The target is an FCD domain-containing protein from Pseudonocardia.

Target sequence: MGRGGDESVADVVADRIRDAIVSGQLAPGSGFSTRAVGEWLGVSFIPVREALRDLRAEGLIVHRVGRRPAVAPLDTDELFGVHRLRRLIEPELAAQAAELCQPADLSQAEELLAGLADPARSPDERHAAHHRFHAVLLRPASTPADRRVLRTAWRVTERCMRVGLSDADRDRLECELAEQHRALLEPFRAEDAAGVRAAMREHLRDSLRLALRGIAPG

Starting minibinder sequence: DLEERKEEIKEKMKAKIEEYRNSDGANFTNKTFARIIRKLHRRMEKVLKEADSEEEKDEIYSSQAETYELIDDIFNEIMEEVRERRRR

This is the structural model for those sequences.
Amino acid sequence: MGRGGDESVADVVADRIRDAIVSGQLAPGSGFSTRAVGEWLGVSFIPVREALRDLRAEGLIVHRVGRRPAVAPLDTDELFGVHRLRRLIEPELAAQAAELCQPADLSQAEELLAGLADPARSPDERHAAHHRFHAVLLRPASTPADRRVLRTAWRVTERCMRVGLSDADRDRLECELAEQHRALLEPFRAEDAAGVRAAMREHLRDSLRLALRGIAPG
Amino acid sequence: DLEERKEEIKEKMKAKIEEYRNSDGANFTNKTFARIIRKLHRRMEKVLKEADSEEEKDEIYSSQAETYELIDDIFNEIMEEVRERRRR
């Protein structure tokens, strides 16, 4: 059970459902049965109920009294809210990280960056590498609490792009993100905190542009 | 043509924000900000219907992101001013 001693069955169930929501396997606005989820995951009702409580607190599930739980719709207010949070936090953490990072941090980020462009990888593998790239880059200046908050915000933005964009738009997204990540990494190598701050702000704006495209009708 | 529409949207929203900024501060809340942003998003959707290419659509989304950040910056300045008044 790769719990690290602390992960519960409910945590594993929540992770599985969260991944399905973010990847679009569970479509925005769709309702689902807690019994069917239990059958799908091979678990009893209690850990499913607890997982759904956590997912509702994260804004990924909506559950009104007397109705089935449903995947939260894509929401522009939520997207703008997390973008606001990201603009306040990420550029400053990145600037501090550029002054604190060690050669091993940069080497790990460079390996992850190469993996983002690897056409042999699945979309899920690329997204996992993308998440890890950002986490590794910010780690020297971030606490576990910072990273938990940012992961939640990243998932909101990621869902807009993965669920709302066509396959063709997603392919363009991957090309554009690869270029943006390369541009982001250069000032880190130069230990240029002001350059990192500016590059992160540009990266966040491009992320918002792509997420808006994913939310747009048609 | 597209550049002219981008600039027009920016100027209208900038003027609207200045109008709110000159009010008694009490009209600026997170709900007011959210209302402005939703209106901006709806205007973007109308402009998108007239776009002829994917490149034009990308420019519209880019303009929207820039305008959102401008509005967010102005809103933060206004809210900081409101907080300073309340500390007095």
């Amino acid at each position: 059970m790769g719990r690290g001693g602390d992960e519960s069955v409910a945590d594993v169930v929540a992770d599985r459902i969260r991944d399905a929501i973010v990847s679009g396997q569970l479509a925005p606005g769709s309702g689902f049965s807690t019994r069917a989820v239990g059958e799908w995951l091979g678990v009893s009702f209690i850990p499913v109920r607890e997982a759904l409580r956590d997912l509702r607190a994260e804004g990924l599930i909506v559950h009104r009294v007397g109705r089935r739980p449903a995947v939260a719709p894509l929401d522009t207010d939520e997207l703008f809210g997390v973008h606001r949070l990201r603009r306040l936090i990420e550029p400053e953490l990145a600037a501090q990280a550029a002054e604190l990072c060690q050669p091993a941090d940069l080497s790990q980020a460079e390996e992850l960056l190469a993996g983002l462009a690897d056409p042999a990888r699945s979309p899920d593998e690329r997204h996992a590498a993308h998440h890890r790239f950002h986490a590794v880059l910010l780690r020297p200046a971030s606490t576990p609490a910072d990273r938990r908050v940012l992961r939640t915000a990243w998932r909101v933005t990621e869902r807009c792009m993965r669920v709302g964009l066509s396959d063709a738009d997603r392919d363009r997204l991957e090309c554009e993100l690869a270029e943006q990540h390369r541009a982001l990494l250069e000032p880190f190598r130069a230990e240029d905190a002001a350059g990192v701050r500016a590059a992160m702000r540009e990266h966040l704006r491009d992320s918002l542009r792509l997420a808006l495209r994913g939310i747009a009708p048609g | 043509d597209l550049e002219e529409r981008k600039e027009e949207i920016k100027e209208k929203m900038k003027a609207k924000i200045e109008e709110y900024r000159n009010s008694d501060g009490a009209n600026f809340t997170n709900k007011t900000f959210a209302r402005i942003i939703r209106k901006l998003h709806r205007r973007m959707e109308k402009v998108l219907k007239e776009a002829d290419s994917e490149e034009e659509k990308d420019e519209i989304y880019s303009s929207q992101a820039e305008t959102y950040e401008l509005i967010d910056d102005i809103f933060n300045e206004i809210m900081e001013e409101v907080r300073e008044r309340r500390r007095r």

Every structure and binding outcome here was computed, not measured.

## Design 1: L48Q/Q64M

L48Q/Q64M replaced binder Leu48 on helix 2, which grazed target Ala216, and Gln64 on helix 3, which rested on target Leu212. The binder was predicted to attach far less firmly. No reliable pose emerged, and neither swap could be blamed alone.

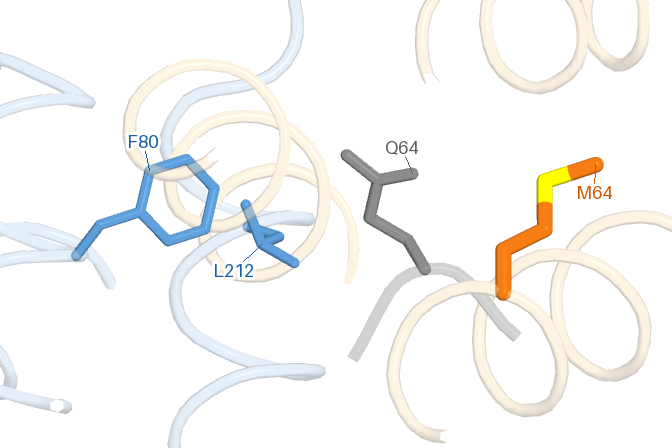
Q64M overlaid on the earlier pose near target Phe80 and Leu212, with the old side chain gray, the new orange and target residues blue. The close-ups each come from a single predicted structure, whose polar contacts are dashed; some don't hold up in repeat predictions, and the text doesn't count them.

## Design 2: L48Y/Y68Q

L48Y/Y68Q changed Leu48 again, along with helix 3's Tyr68, which touched target Phe80, His83 and Leu208 and hydrogen-bonded to the Phe80 backbone. Modeling suggested looser binding than the baseline. The pose was uncertain; losing the ring or crowding position 48 may have contributed.

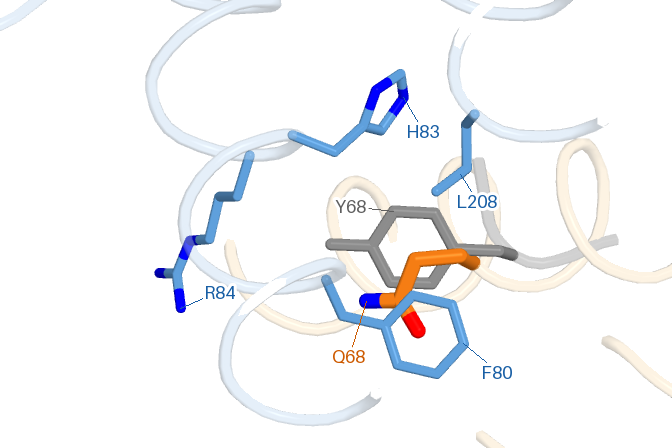
Y68Q beside target Phe80, His83, Arg84 and Leu208.

## Design 3: Y68L/E69I

Y68L/E69I replaced Tyr68 and its neighbor Glu69, which hydrogen-bonded to target His83 and formed salt bridges with target Arg87 and Arg205. The predicted binding call was a loss. No dependable pose formed, plausibly because these hydrocarbon side chains could supply none of the former polar bonds.

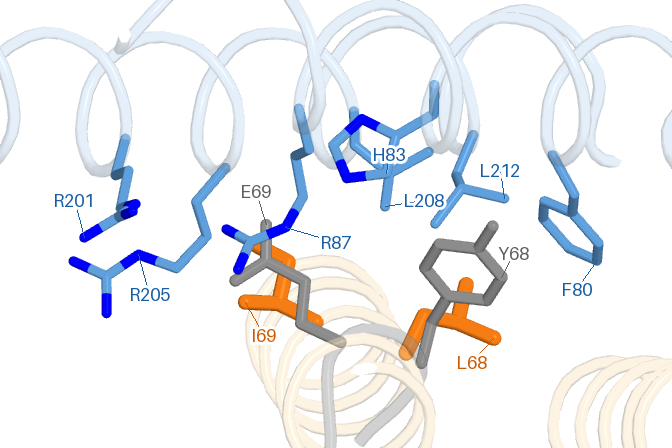
Y68L/E69I near target Phe80, His83, Arg87, Arg205 and Leu208.

## Design 4: K12E

K12E reversed a charge on helix 1, where Lys12 had no lasting target contact. The binder was expected to attach more firmly, and this became the baseline. Glu12 also stayed off the target, while binder Ser62 gained contact with target Arg209. A more negative binder may suit this arginine-rich site, but no direct contact explained the gain.

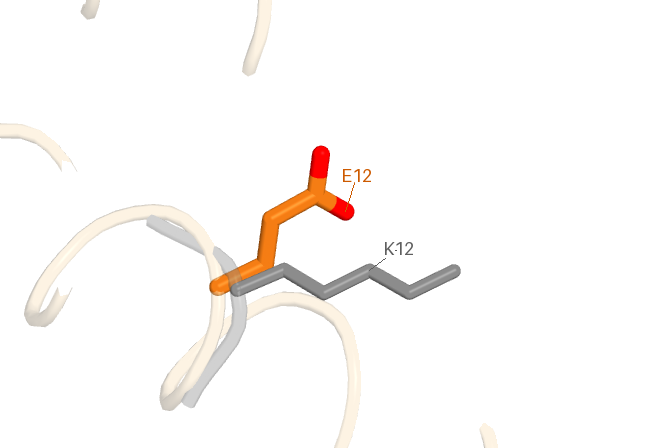
K12E, with no target residue close enough to draw.

## Design 5: D58E

D58E lengthened helix 3's Asp58, which paired with target Arg209 and Arg213. The modeled complex suggested much looser binding. Glu58 kept both salt bridges and added target Arg172. Other contacts appeared along helix 2, but binder Ser62 left target Arg209, and binder Tyr68 lost its backbone hydrogen bond and its contact with target His83. The longer acid may have shifted the binder unfavorably.

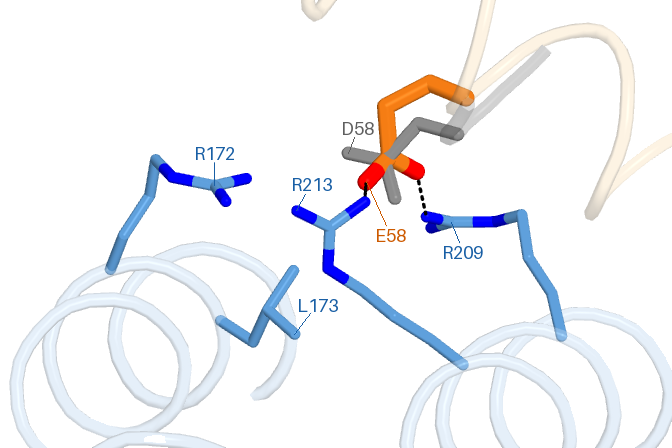
D58E among target Arg172, Leu173, Arg209 and Arg213.

## Design 6: D58E/D72L

D58E/D72L combined that lengthening with removal of helix 3's Asp72, a salt-bridge partner of target Arg84 and Arg87. The computed call was a large loss, with no reliable pose. Since D58E alone had fared similarly, this said little about leucine.

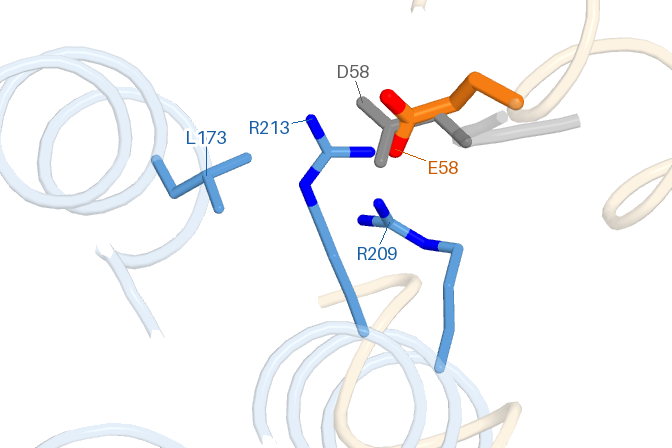
D58E overlaid on the earlier pose near target Leu173, Arg209 and Arg213.

## Design 7: Y61F

Y61F removed the hydroxyl from helix 3's Tyr61, which lay against target Leu212, Arg213 and Ala216. The binder was predicted to hold less firmly. Phenylalanine kept those contacts, though binder Ser62 lost target Arg209 and new contacts formed elsewhere. The hydroxyl may suit this partly polar patch, but the contacts gave no clear cause.

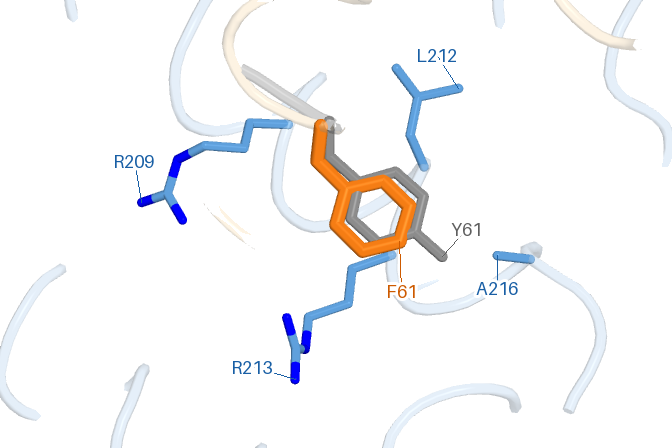
Y61F against target Arg209, Leu212, Arg213 and Ala216.

## Design 8: F33L/Y68H

F33L/Y68H shrank helix 2's Phe33, which touched target Arg84, and Tyr68, which sat against target Phe80, His83 and Leu208. Modeling suggested tighter binding, and both swaps joined the baseline. Leu33 still touched Arg84; His68 kept Phe80 and Leu208 without the backbone hydrogen bond. Binder His41 reached Phe80, and binder Asn76 hydrogen-bonded to Arg84. Smaller side chains perhaps let the helices settle better, though neither swap was isolated.

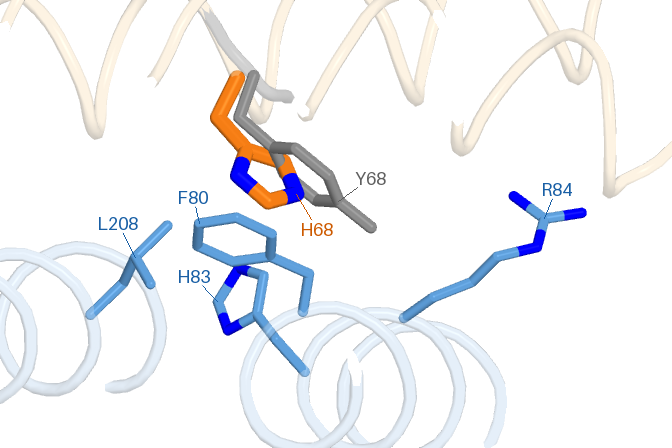
Y68H beside target Phe80, His83, Arg84 and Leu208.

## Design 9: E69V/D73M

E69V/D73M removed two helix 3 acids: Glu69, which engaged target His83, Arg87 and Arg205, and Asp73, also paired with Arg87. The predicted call was a large loss. The binder found no convincing pose, probably because these arginines lost their countercharges.

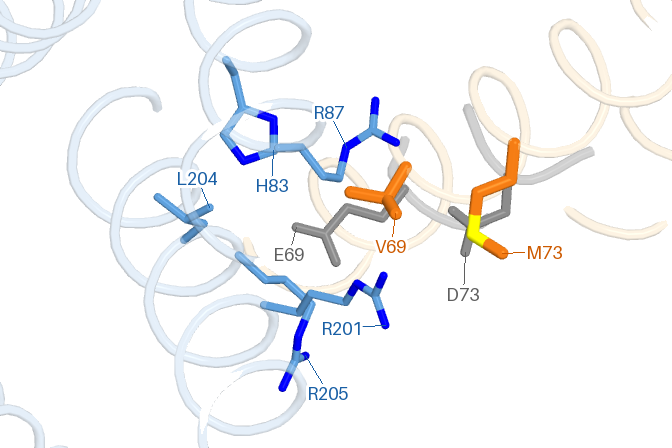
E69V/D73M facing target His83, Arg87, Arg201 and Arg205.

## Design 10: E69D/D72L

E69D/D72L shortened Glu69 at that same basic patch and replaced Asp72, by then only brushing target Arg84 and Arg87. The binder was expected to attach more firmly, and both swaps were kept. Asp69 retained the hydrogen bond to target His83 and the Arg87 salt bridge, though it now only rested against target Arg205. Leu72 leaned on Arg84. Keeping an acid while covering an arginine's hydrocarbon stem may explain the joint gain.

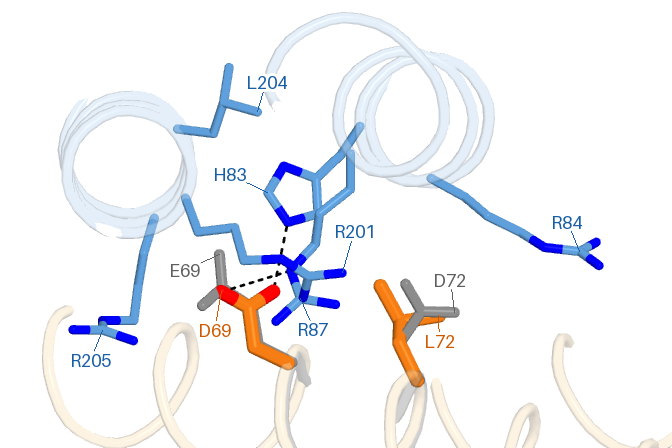
E69D/D72L near target His83, Arg84, Arg87 and Arg205.

## Design 11: E54D/D69E

E54D/D69E shortened helix 3's Glu54, which paired with target Arg213 near the like-charged target Asp169, and lengthened Asp69, the partner of target His83 and Arg87. Modeling suggested far looser binding and gave no trustworthy pose. Charge was unchanged, so reach probably mattered, though Glu69 had served in earlier baselines.

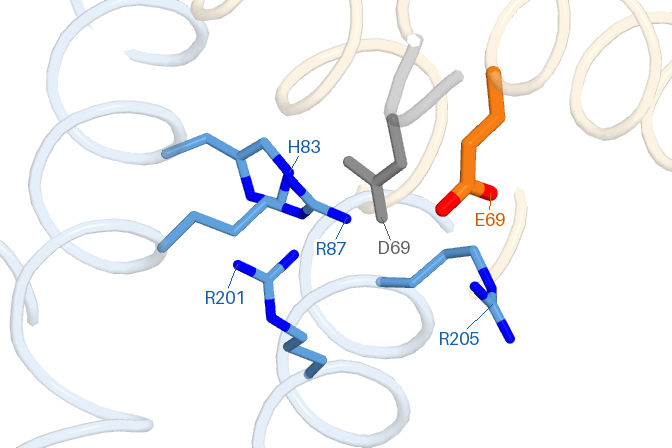
D69E overlaid on the earlier pose near target His83, Arg87, Arg201 and Arg205.

## Design 12: K57Q

K57Q neutralized helix 3's Lys57, which had no persistent target contact. The computed call was essentially no change, so the baseline stood. Gln57 hydrogen-bonded to target Arg213, perhaps gaining little over that arginine's bonds to water.

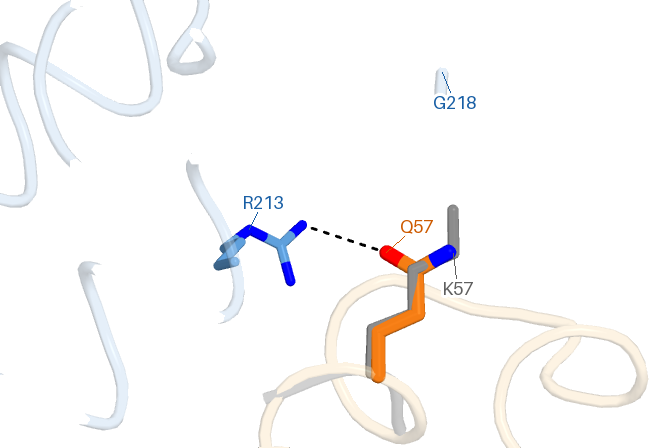
K57Q near target Arg213 and Gly218.

## Design 13: L33Q/I37T

L33Q/I37T made helix 2 more polar where Leu33 touched target Arg84 and Ile37 touched target Phe80. The binder was predicted to attach about as firmly, and neither swap was kept. Gln33 only skimmed Arg84, while Thr37 still met Phe80, suggesting some tolerance here.

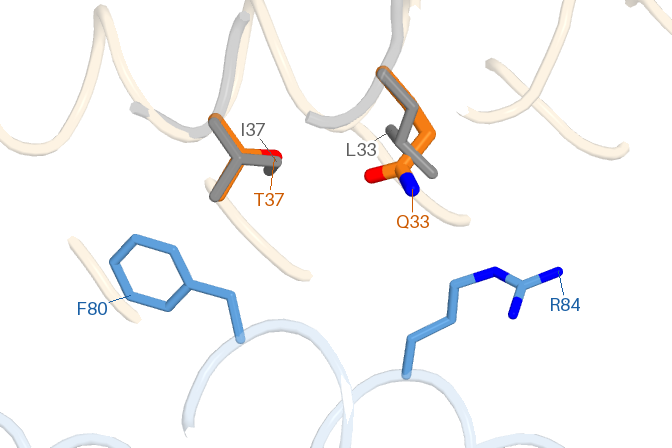
L33Q/I37T beside target Phe80 and Arg84.

## Design 14: H68N

H68N removed the binder ring lying against target Phe80 and Leu208. The modeled complex suggested little change in binding, and histidine stayed. Asn68 kept only Leu208, and binder His41 left target Thr76. A ring therefore seemed dispensable in this background.

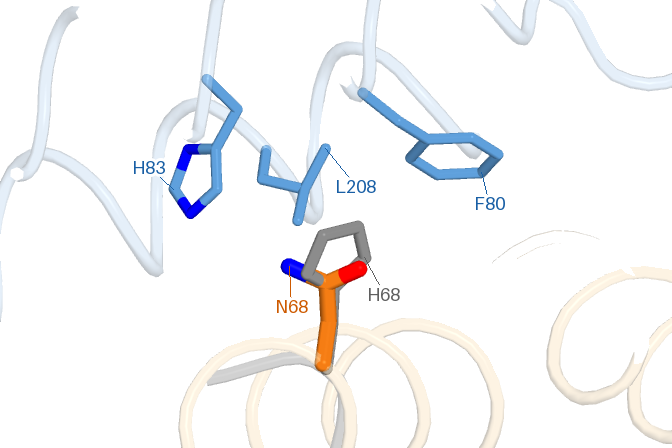
H68N beside target Phe80, His83 and Leu208.

## Design 15: D58E/Q64E

D58E/Q64E lengthened Asp58, then paired only with target Arg213, and put a charge at Gln64, beside target Leu212. The predicted call was a gain, and both swaps entered the baseline. Glu58 bridged target Arg209 and Arg213, while Glu64 kept the Leu212 contact. Because D58E alone had fared badly, the benefit may have come from Glu64's charge or depended on the intervening swaps.

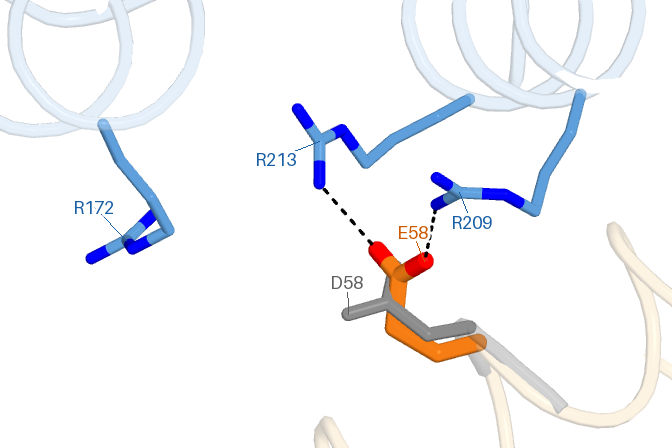
D58E among target Arg172, Arg209 and Arg213.

## Design 16: N30Q/R38Y

N30Q/R38Y altered helix 2, where Asn30 grazed target Arg84 and Arg38 formed a salt bridge with target Asp77. The binder was expected to attach far less firmly. No reliable pose remained; losing the charge pair was a likely cause, though N30Q may have contributed.

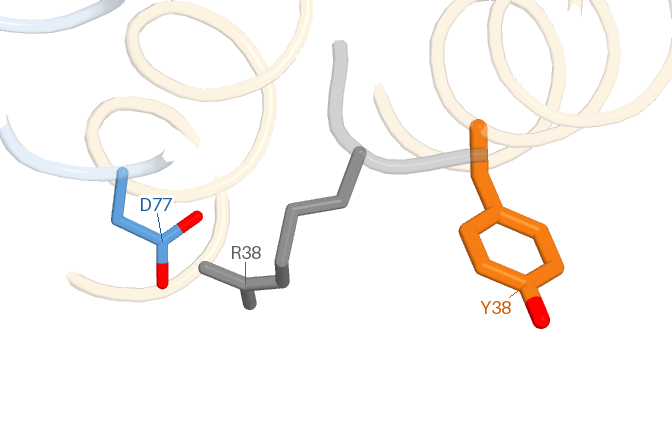
R38Y overlaid on the earlier pose near target Asp77.

## What the predictions favored

The best design carried K12E/F33L/D58E/Q64E/Y68H/E69D/D72L. It had a confidently modeled interface and was predicted to bind far better than the start.

Final sequence: DLEERKEEIKEEMKAKIEEYRNSDGANFTNKTLARIIRKLHRRMEKVLKEADSEEEKEEIYSSEAETHDLILDIFNEIMEEVRERRRR

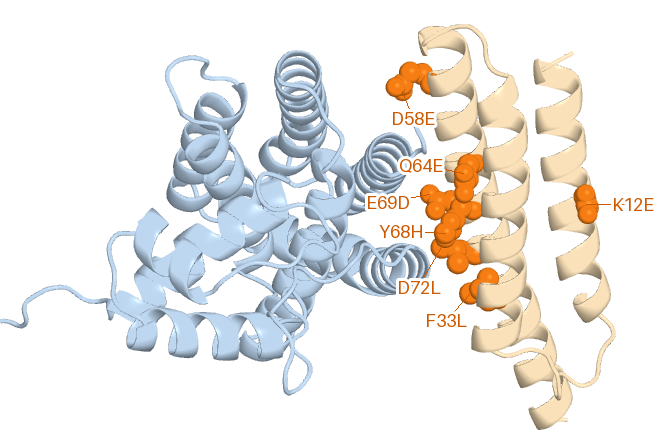
The final complex, with the target pale blue, the binder pale orange and side chains that differ from the start as orange spheres.

The predictions favored an acidic helix 3 facing the target's arginines: binder Asp69 at target His83, Arg87 and Arg205, binder Asp73 at target Arg87 and Arg201, and an acid at binder position 58 for target Arg209 and Arg213. Alongside these, binder Tyr61, Glu64, the small Ala65 and His68 covered the surface around target Phe80, Leu208 and Leu212, while binder Leu72 met target Arg84. On helix 2, binder Ile37 and His41 touched target Phe80, and binder Arg38 paired with target Asp77.

Binder positions 33, 37, 57 and 68 tolerated some polar alternatives. The predictions argued against phenylalanine at 61 and, from paired swaps only, against hydrophobic residues at 69 and 73 or replacing Arg38 or Leu48. Even exchanges between aspartate and glutamate accompanied large predicted losses, so the favored acid length appeared to depend on the surrounding design.